# Tuning a minibinder against a Thermoplasma DUF302 protein

The target is a DUF302 domain-containing protein from Thermoplasma, possibly just one domain of it.

Target sequence: MSQYSNMYKFEIDIQGNLEEVYGRIFSVLKQAGYIILSYVDVAEILQRTMQKKIDPLYILNICKPAAANEFISESYETSMFIPCKLVLHQMGENTRVSLQLISPQIETFTDLSTDVAKKYENEIVDILKKM

Starting binder: HKSSMSAEELLKFAKDFLEDAKEYPGLNQQSLIDHLYIIVRQLRNRFGFTDVSRDDVAKLEGASKDSIIDYLEKLIEKIEELVEKQ

Backbone model:
Amino acid sequence: MSQYSNMYKFEIDIQGNLEEVYGRIFSVLKQAGYIILSYVDVAEILQRTMQKKIDPLYILNICKPAAANEFISESYETSMFIPCKLVLHQMGENTRVSLQLISPQIETFTDLSTDVAKKYENEIVDILKKM
Amino acid sequence: HKSSMSAEELLKFAKDFLEDAKEYPGLNQQSLIDHLYIIVRQLRNRFGFTDVSRDDVAKLEGASKDSIIDYLEKLIEKIEELVEKQ
């Protein structure tokens, strides 16, 4: 299965190892106005700190400043849900890319509209699908 | 099967990262260093470069942002040469 979605994530498998897929994702997201605010190499951290080997795994927080402005202008409460999380996990010859969906959390836990979240989630999903 | 990043893709990644590193002050030093490691690994493992190493990046641990950016610019020059040869 190359694509999957549920109440908290959209997920797609992209051919290539983690570093190659990350380099491509970095560039296509930047072209759409997204920056990577934080980057955690979990496998490196575990290997360095406790000599534990796991499959390569990156946890990213990505931000489009225009999107952040729309969220915060609506309510500072949205700061509990942004920036969007993107997870890259080596799955053999593919990299599994998982986008956190925040619109269900907003719908479940707040009275805020999900329109802004869905707009930017759909934009990122479309970018990932074209890879 | 062919799944590797091309030299042109590596160049675009490196140049795009350089722009972000200069523009966005929120990237911490460790994130900057980690991206240098990615680029050096690609150069060594995919393209056979022997004149860059992890040790060169390790010497930049704790260095100023300007020093890290200067090294990234040197890596970009190497990638530009690689692209020209292909």
């Amino acid at each position: 299965m190359s694509q999957y979605s549920n109440m908290y994530k959209f997920e797609i498998d992209i051919q290539g190892n983690l570093e190659e897929v990350y380099g491509r994702i970095f560039s296509v997201l930047k072209q759409a106005g997204y920056i990577i605010l934080s980057y955690v190499d979990v496998a490196e951290i575990l290997q360095r700190t406790m000599q534990k080997k796991i499959d390569p795994l990156y946890i990213l927080n990505i931000c489009k400043p225009a999107a952040a402005n729309e969220f915060i202008s609506e309510s500072y409460e949205t700061s509990m849900f942004i920036p969007c999380k993107l997870v890259l996990h080596q799955m053999g010859e593919n990299t599994r890319v998982s986008l956190q969906l925040i619109s269900p959390q907003i719908e479940t836990f707040t009275d805020l509209s999900t329109d802004v979240a869905k707009k930017y989630e759909n934009e990122i999903v479309d970018i990932l699908k074209k890879m | 099967h062919k799944s590797s990043m091309s030299a042109e893709e590596l160049l675009k990644f490196a140049k795009d990262f350089l722009e972000d590193a200069k523009e966005y002050p929120g990237l911490n030093q460790q994130s900057l260093i980690d991206h240098l490691y990615i680029i050096v690994r690609q150069l060594r493992n995919r393209f056979g470069f022997t004149d860059v190493s992890r040790d060169d990046v390790a010497k930049l641990e704790g260095a100023s942002k300007d020093s890290i950016i200067d090294y990234l610019e040197k890596l970009i020059e190497k990638i530009e040469e690689l692209v020209e040869k292909q």

All structures and binding changes here are predictions from a computational model, not measurements.

## 1. Ser3Gly and Ser4Glu

How would the binder mutations Ser3Gly and Ser4Glu change the interaction? They are predicted to strengthen it. In the binder's N-terminal loop, Ser3 only grazes the target, whereas Gly3 makes a backbone hydrogen bond to target Arg24. Position 4 keeps its own backbone bond to that arginine.

Glycine's flexibility may let the loop settle differently. Binder His1 gains a hydrogen bond to target Glu20 and Lys2 rests against target Gln15, though binder Met5 and Gln42 lose hydrogen bonds. This mutant becomes the reference, the design that subsequent mutations are made on and compared with.

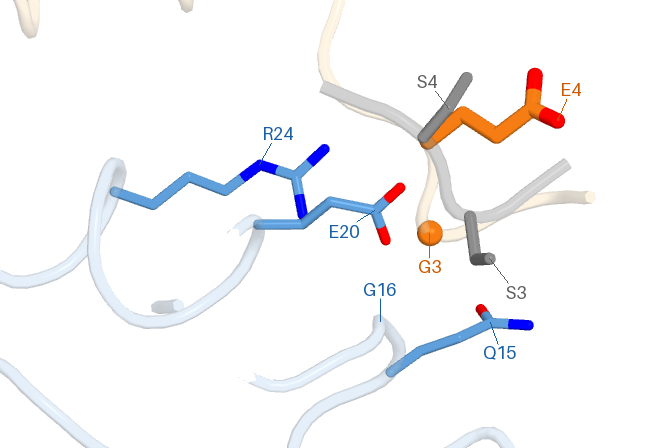
Ser3Gly and Ser4Glu, with old side chains gray, new ones orange, and target Gln15, Gly16, Glu20 and Arg24 blue. Dashes in these pictures mark polar contacts in a single prediction; the discussion ignores those that don't recur across predictions.

## 2. His1Asn and Lys2Asn

Do His1Asn and Lys2Asn strengthen binding? No, predicted binding gets weaker. His1's hydrogen bond to target Glu20 and Lys2's packing against target Gln15 give way to glancing contacts. The asparagines seem to offer little in exchange, and the reference stays.

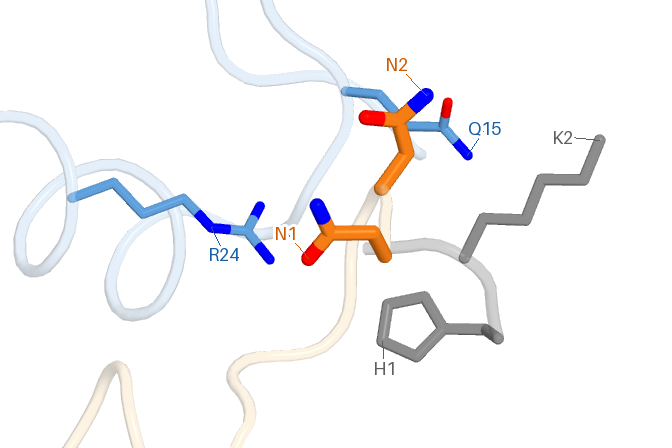
His1Asn and Lys2Asn near target Gln15 and Arg24, with the old binder laid onto the new pose.

## 3. Glu4Gly and Glu19Asp

Is it true that the mutant with Glu4Gly and Glu19Asp binds more poorly than the reference? Yes, in the model it does. The binder's loop loses its backbone bonds to target Arg24 and its holds on target Glu20 and Gln15. In binder helix 1, Asp19 still touches target Lys30 but lacks glutamate's salt bridge, plausibly because it is one carbon shorter. Either mutation could be responsible, and the pair is dropped.

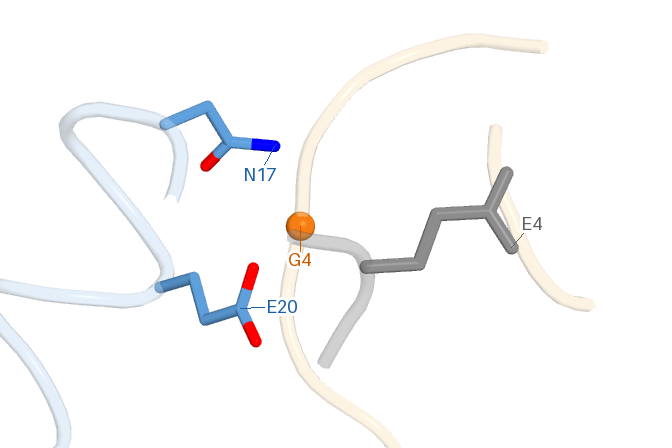
Glu4Gly near target Asn17 and Glu20, with the old binder laid onto the new pose.

## 4. Phe17Leu and Arg46Lys

Do Phe17Leu and Arg46Lys raise, lower or preserve binding? They raise predicted binding. In helix 1, Leu17 keeps the hydrophobic contact with target Phe26, so a ring appears unnecessary. In helix 2, Lys46 forms a salt bridge with target Glu20, which arginine only brushes.

Elsewhere, binder Leu27 meets target Leu37, His35 meets target Phe26, and Asp34 gains a backbone hydrogen bond to target Tyr39, while His1 loses its bond to target Glu20. Neither mutation can take sole credit, and both enter the reference.

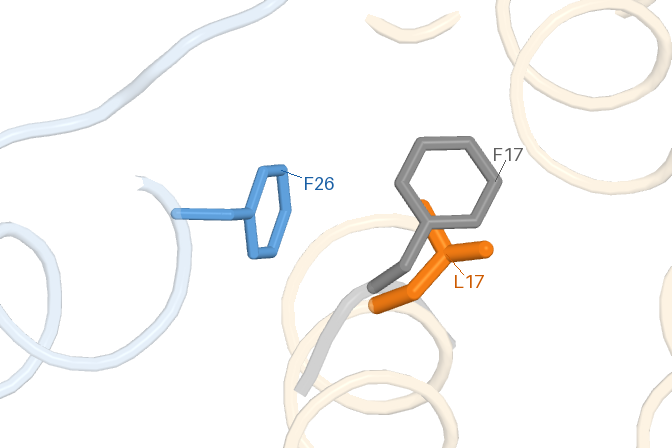
Phe17Leu beside target Phe26.

## 5. His1Asn and Lys2Asn

What is the verdict on His1Asn and Lys2Asn in this new reference? Favourable: predicted binding goes up. Asn2 replaces lysine's packing with a backbone hydrogen bond to target Gln15, which Asn1 skims. Binder Met5 regains its backbone bond to target Glu20, and Ile38 reaches target Tyr58.

The reversal from mutant 2 may arise because His1 now has no steady contact to lose. The same mutations can have opposite effects in different backgrounds, and this time they are kept.

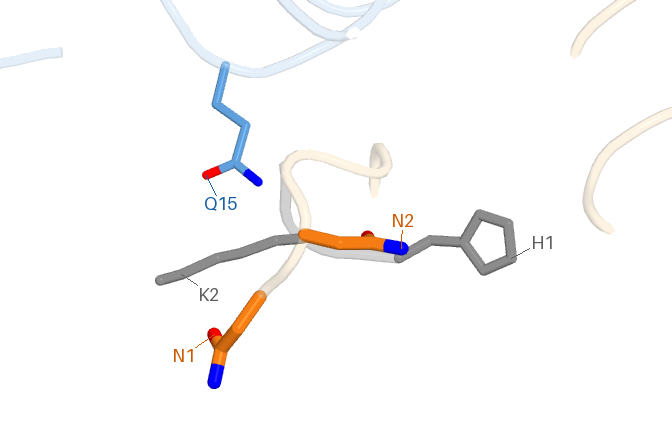
His1Asn and Lys2Asn beside target Gln15.

## 6. Asn1His and Glu9Tyr

How would Asn1His and Glu9Tyr change the interaction? They would greatly weaken it, according to the model, which cannot place this mutant reliably. In the reference, Asn1 hardly touches the target, but Glu9 in helix 1 forms a salt bridge with target Arg24. Neutral tyrosine cannot supply that charge, making it the likelier culprit. Neither mutation is kept.

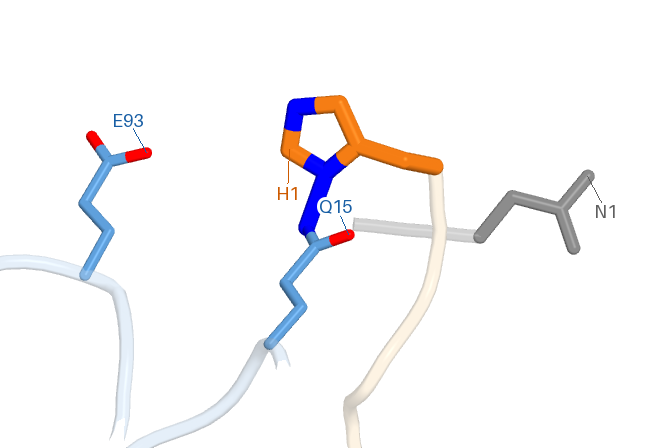
Asn1His with target Gln15 and Glu93.

## 7. His35Val and Lys46His

Do His35Val and Lys46His strengthen binding? No, predicted binding gets far weaker, and no trustworthy pose emerges. In the reference, His35 hydrogen-bonds to target Tyr22 and nestles among the target's Tyr22, Phe26 and Tyr39 rings, while Lys46 pairs with target Glu20. Valine's side chain cannot hydrogen-bond, and a mostly neutral histidine is a poor substitute for lysine, so both may hurt. The reference stands.

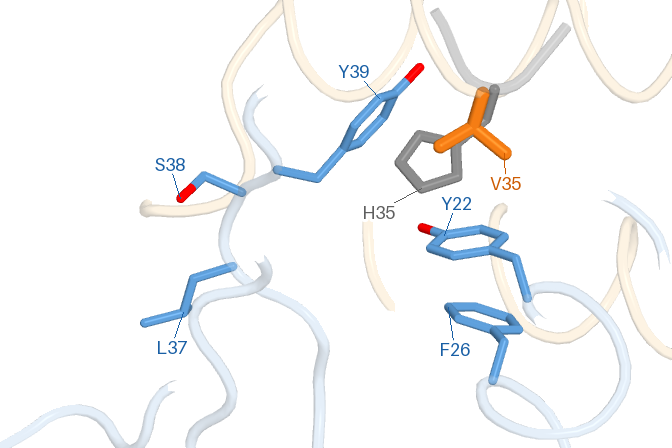
His35Val among target Tyr22, Phe26, Leu37, Ser38 and Tyr39.

## 8. Glu4Gly and Met5Ile

Would a colleague be right to expect poorer binding from Glu4Gly and Met5Ile? No, this mutant is predicted to bind more strongly. Met5 lies against target Glu20 and Gly23, whereas Ile5 lies against target Glu20 and Arg24. Binder positions 3 to 5 give up their backbone hydrogen bonds to the target, while binder Phe13 gains one to target Ser27.

Branched isoleucine may suit the nonpolar stems of those charged side chains. Glu4Gly also appears in the unfavourable mutant 3, so its own effect is unclear. Both mutations join the reference.

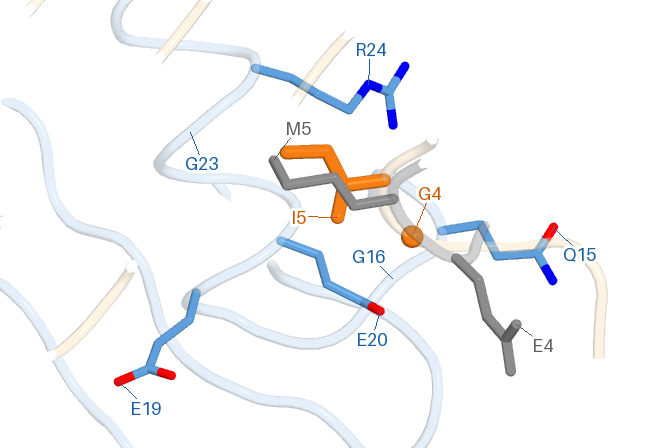
Glu4Gly and Met5Ile near target Gln15, Gly16, Glu19, Glu20, Gly23 and Arg24.

## 9. Asp16Ser and Glu19Asp

Do Asp16Ser and Glu19Asp raise, lower or preserve binding? They lower it sharply in the model. Ser16 still sits against target Phe26 and Lys30 but lacks aspartate's hydrogen bond to target Ser27, and binder Phe13 loses its bond there too. Asp19 loses the salt bridge and scarcely reaches Lys30. Removing one acid and shortening another probably leaves this target lysine poorly matched. Both mutations are discarded.

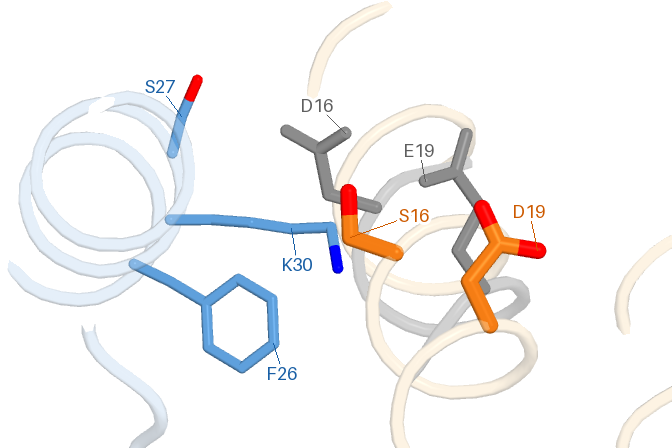
Asp16Ser and Glu19Asp beside target Phe26, Ser27 and Lys30.

## 10. Lys12Gln and Ile38Val

What is the verdict on Lys12Gln and Ile38Val? Very unfavourable: predicted binding falls steeply. In helix 2, Ile38 fits against target Glu19, Tyr22, Tyr39 and Tyr58. Valine, one carbon smaller, keeps only the glutamate contact, and binder Asp34 loses its packing against target Tyr39.

Gln12 also retains little of lysine's contact with target Ser27. A new hydrogen bond from binder Gln42 to the backbone of target Glu19 apparently cannot compensate, and the reference stays.

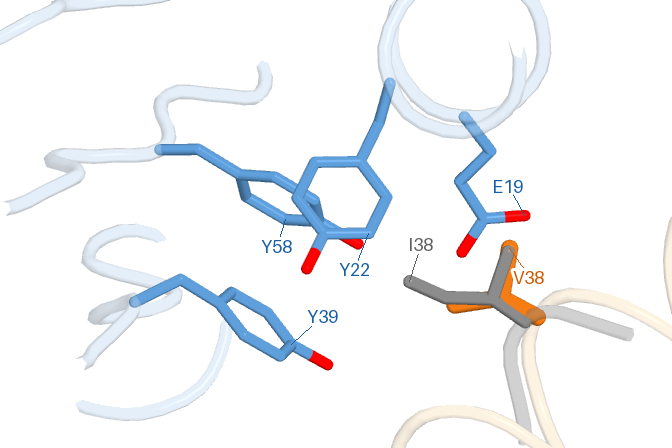
Ile38Val with target Glu19, Tyr22, Tyr39 and Tyr58.

## 11. Ile38Val and Phe49Ile

How would Ile38Val and Phe49Ile change the interaction? They are predicted to weaken it greatly, leaving the pose uncertain. Loop residue Phe49 has no steady target contact, so suspicion falls on losing Ile38's fit against the target tyrosines, though Phe49 might support the binder's own fold. Neither mutation is carried forward.

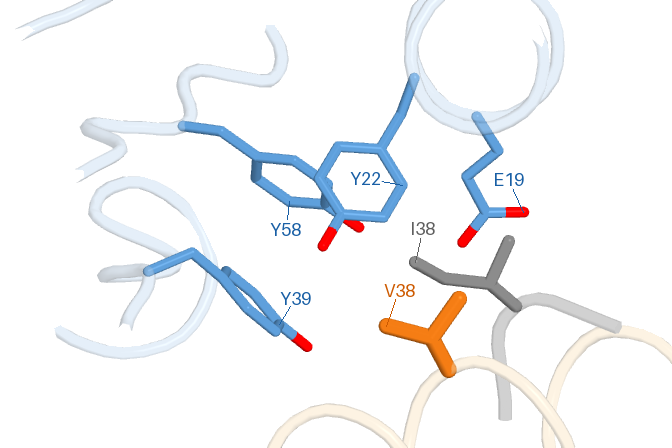
Ile38Val beside target Glu19, Tyr22, Tyr39 and Tyr58.

## 12. Ile38Val and Glu77Lys

Do Ile38Val and Glu77Lys strengthen binding? No, computed binding is far weaker, again without a dependable pose, and the pair is dropped. Glu77, in helix 4, makes no lasting contact with the target. Ile38Val is never tested alone, but large losses with three different partners suggest that isoleucine's extra carbon matters.

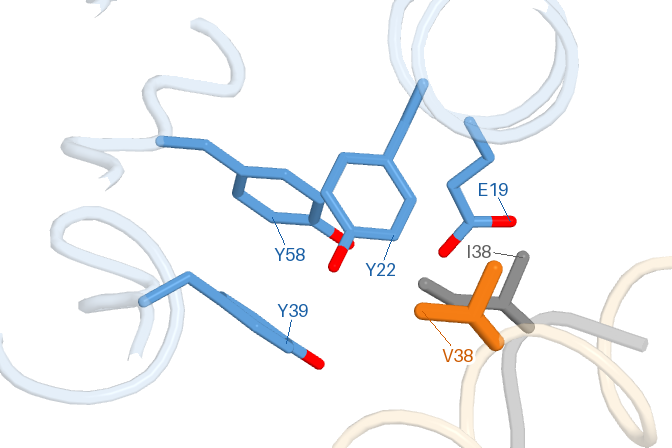
Ile38Val near target Glu19, Tyr22, Tyr39 and Tyr58.

## 13. Glu9Ile and Glu19Pro

Is it true that the mutant with Glu9Ile and Glu19Pro binds more poorly? Yes, it is predicted to bind far more poorly. Its placement is unresolved, but neither new side chain can reproduce the glutamates' salt bridges to target Arg24 and Lys30. Proline may also distort helix 1. The reference is unchanged.

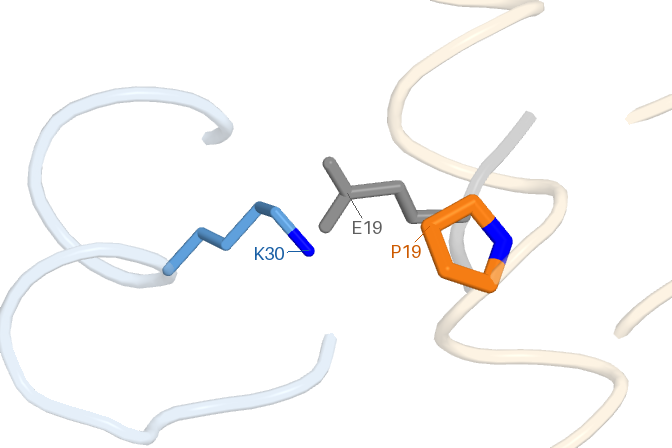
Glu19Pro beside target Lys30.

## 14. Ile5Phe and Asp20Glu

Do Ile5Phe and Asp20Glu raise, lower or preserve binding? They lower predicted binding by a wide margin. Phe5 keeps isoleucine's contacts with target Glu20 and Arg24, so its contacts explain little. The binder's new Glu20 still touches target Phe26 and Lys30 but loses the salt bridge, suggesting that length matters as well as charge.

Binder Phe13 also loses its bond to target Ser27, and target Leu37 loses both Leu27's packing and a hydrogen bond from binder Ser31. Neither mutation is kept.

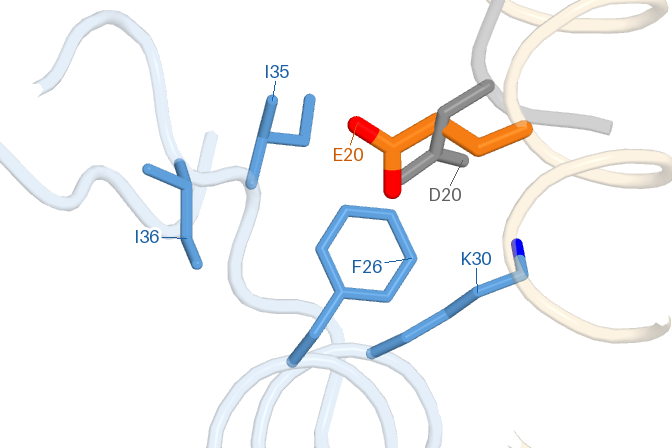
Asp20Glu with target Phe26, Lys30, Ile35 and Ile36.

## 15. Gly4Ile and Arg41Tyr

What is the verdict on Gly4Ile and Arg41Tyr? Very unfavourable: modelled binding drops heavily, and the binder cannot be placed with confidence. Tyrosine removes the charge behind Arg41's salt bridge to target Glu19. Gly4 only skirts the target, and bulky isoleucine might crowd or stiffen its loop. The effects cannot be separated, and the reference stands.

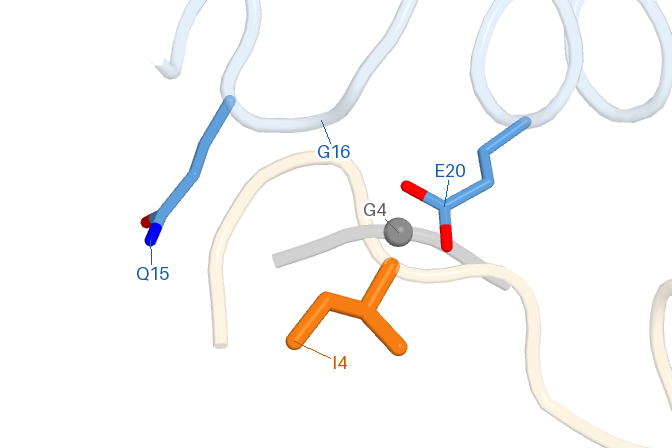
Gly4Ile near target Gln15, Gly16 and Glu20, with the mutant laid onto the earlier design's pose.

## 16. Asp20Lys and Leu27Ala

How would Asp20Lys and Leu27Ala change the interaction? They are expected to weaken it greatly, and no convincing pose appears. Lysine would replace Asp20's attraction to target Lys30 with likely repulsion, while alanine is probably too small to cover target Leu37 as loop residue Leu27 does. Both are rejected.

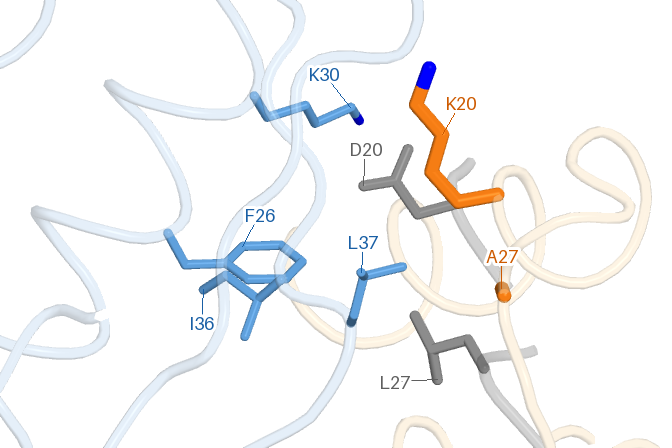
Asp20Lys and Leu27Ala with target Phe26, Lys30, Ile36 and Leu37.

## What this target wants

The best design is mutant 8, predicted to bind far better than the start, with a confidently modelled interface. Altogether it carries His1Asn, Lys2Asn, Ser3Gly, Ser4Gly, Met5Ile, Phe17Leu and Arg46Lys.

Final binder: NNGGISAEELLKFAKDLLEDAKEYPGLNQQSLIDHLYIIVRQLRNKFGFTDVSRDDVAKLEGASKDSIIDYLEKLIEKIEELVEKQ

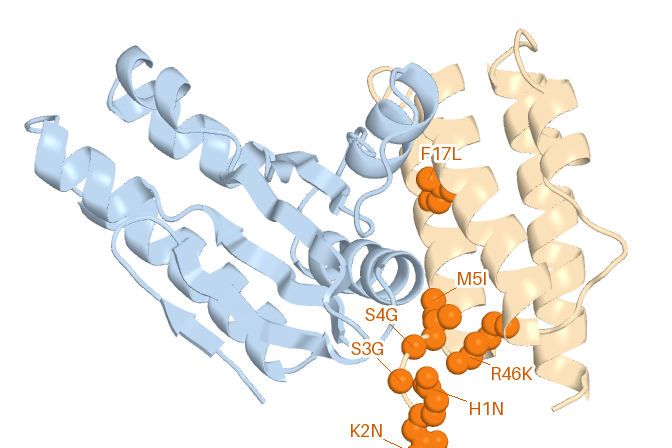
The final complex, with the target pale blue, the binder pale orange and side chains that differ from the start as orange spheres.

The predictions favour close packing over the target's aromatic residues. Binder Ile38 and His35 meet the tyrosines, Phe13 and Leu17 cover target Phe26, and Tyr24 and Leu27 extend the patch to target Leu37.

Around that patch, they favour complementary charges of suitable length. Binder Glu9 faces target Arg24, and binder Asp16, Glu19 and Asp20 gather around target Lys30. Binder Arg41 and Lys46 answer target Glu19 and Glu20, respectively.

Because mutations come in pairs, lessons about single positions remain inferences. Still, the predictions argue against shrinking binder Ile38, removing His35's polar ring, neutralising or reversing the salt-bridge charges, or resizing the acids around target Lys30. The binder's N-terminal loop offers the most room for change, but what suits it depends on the rest of the design.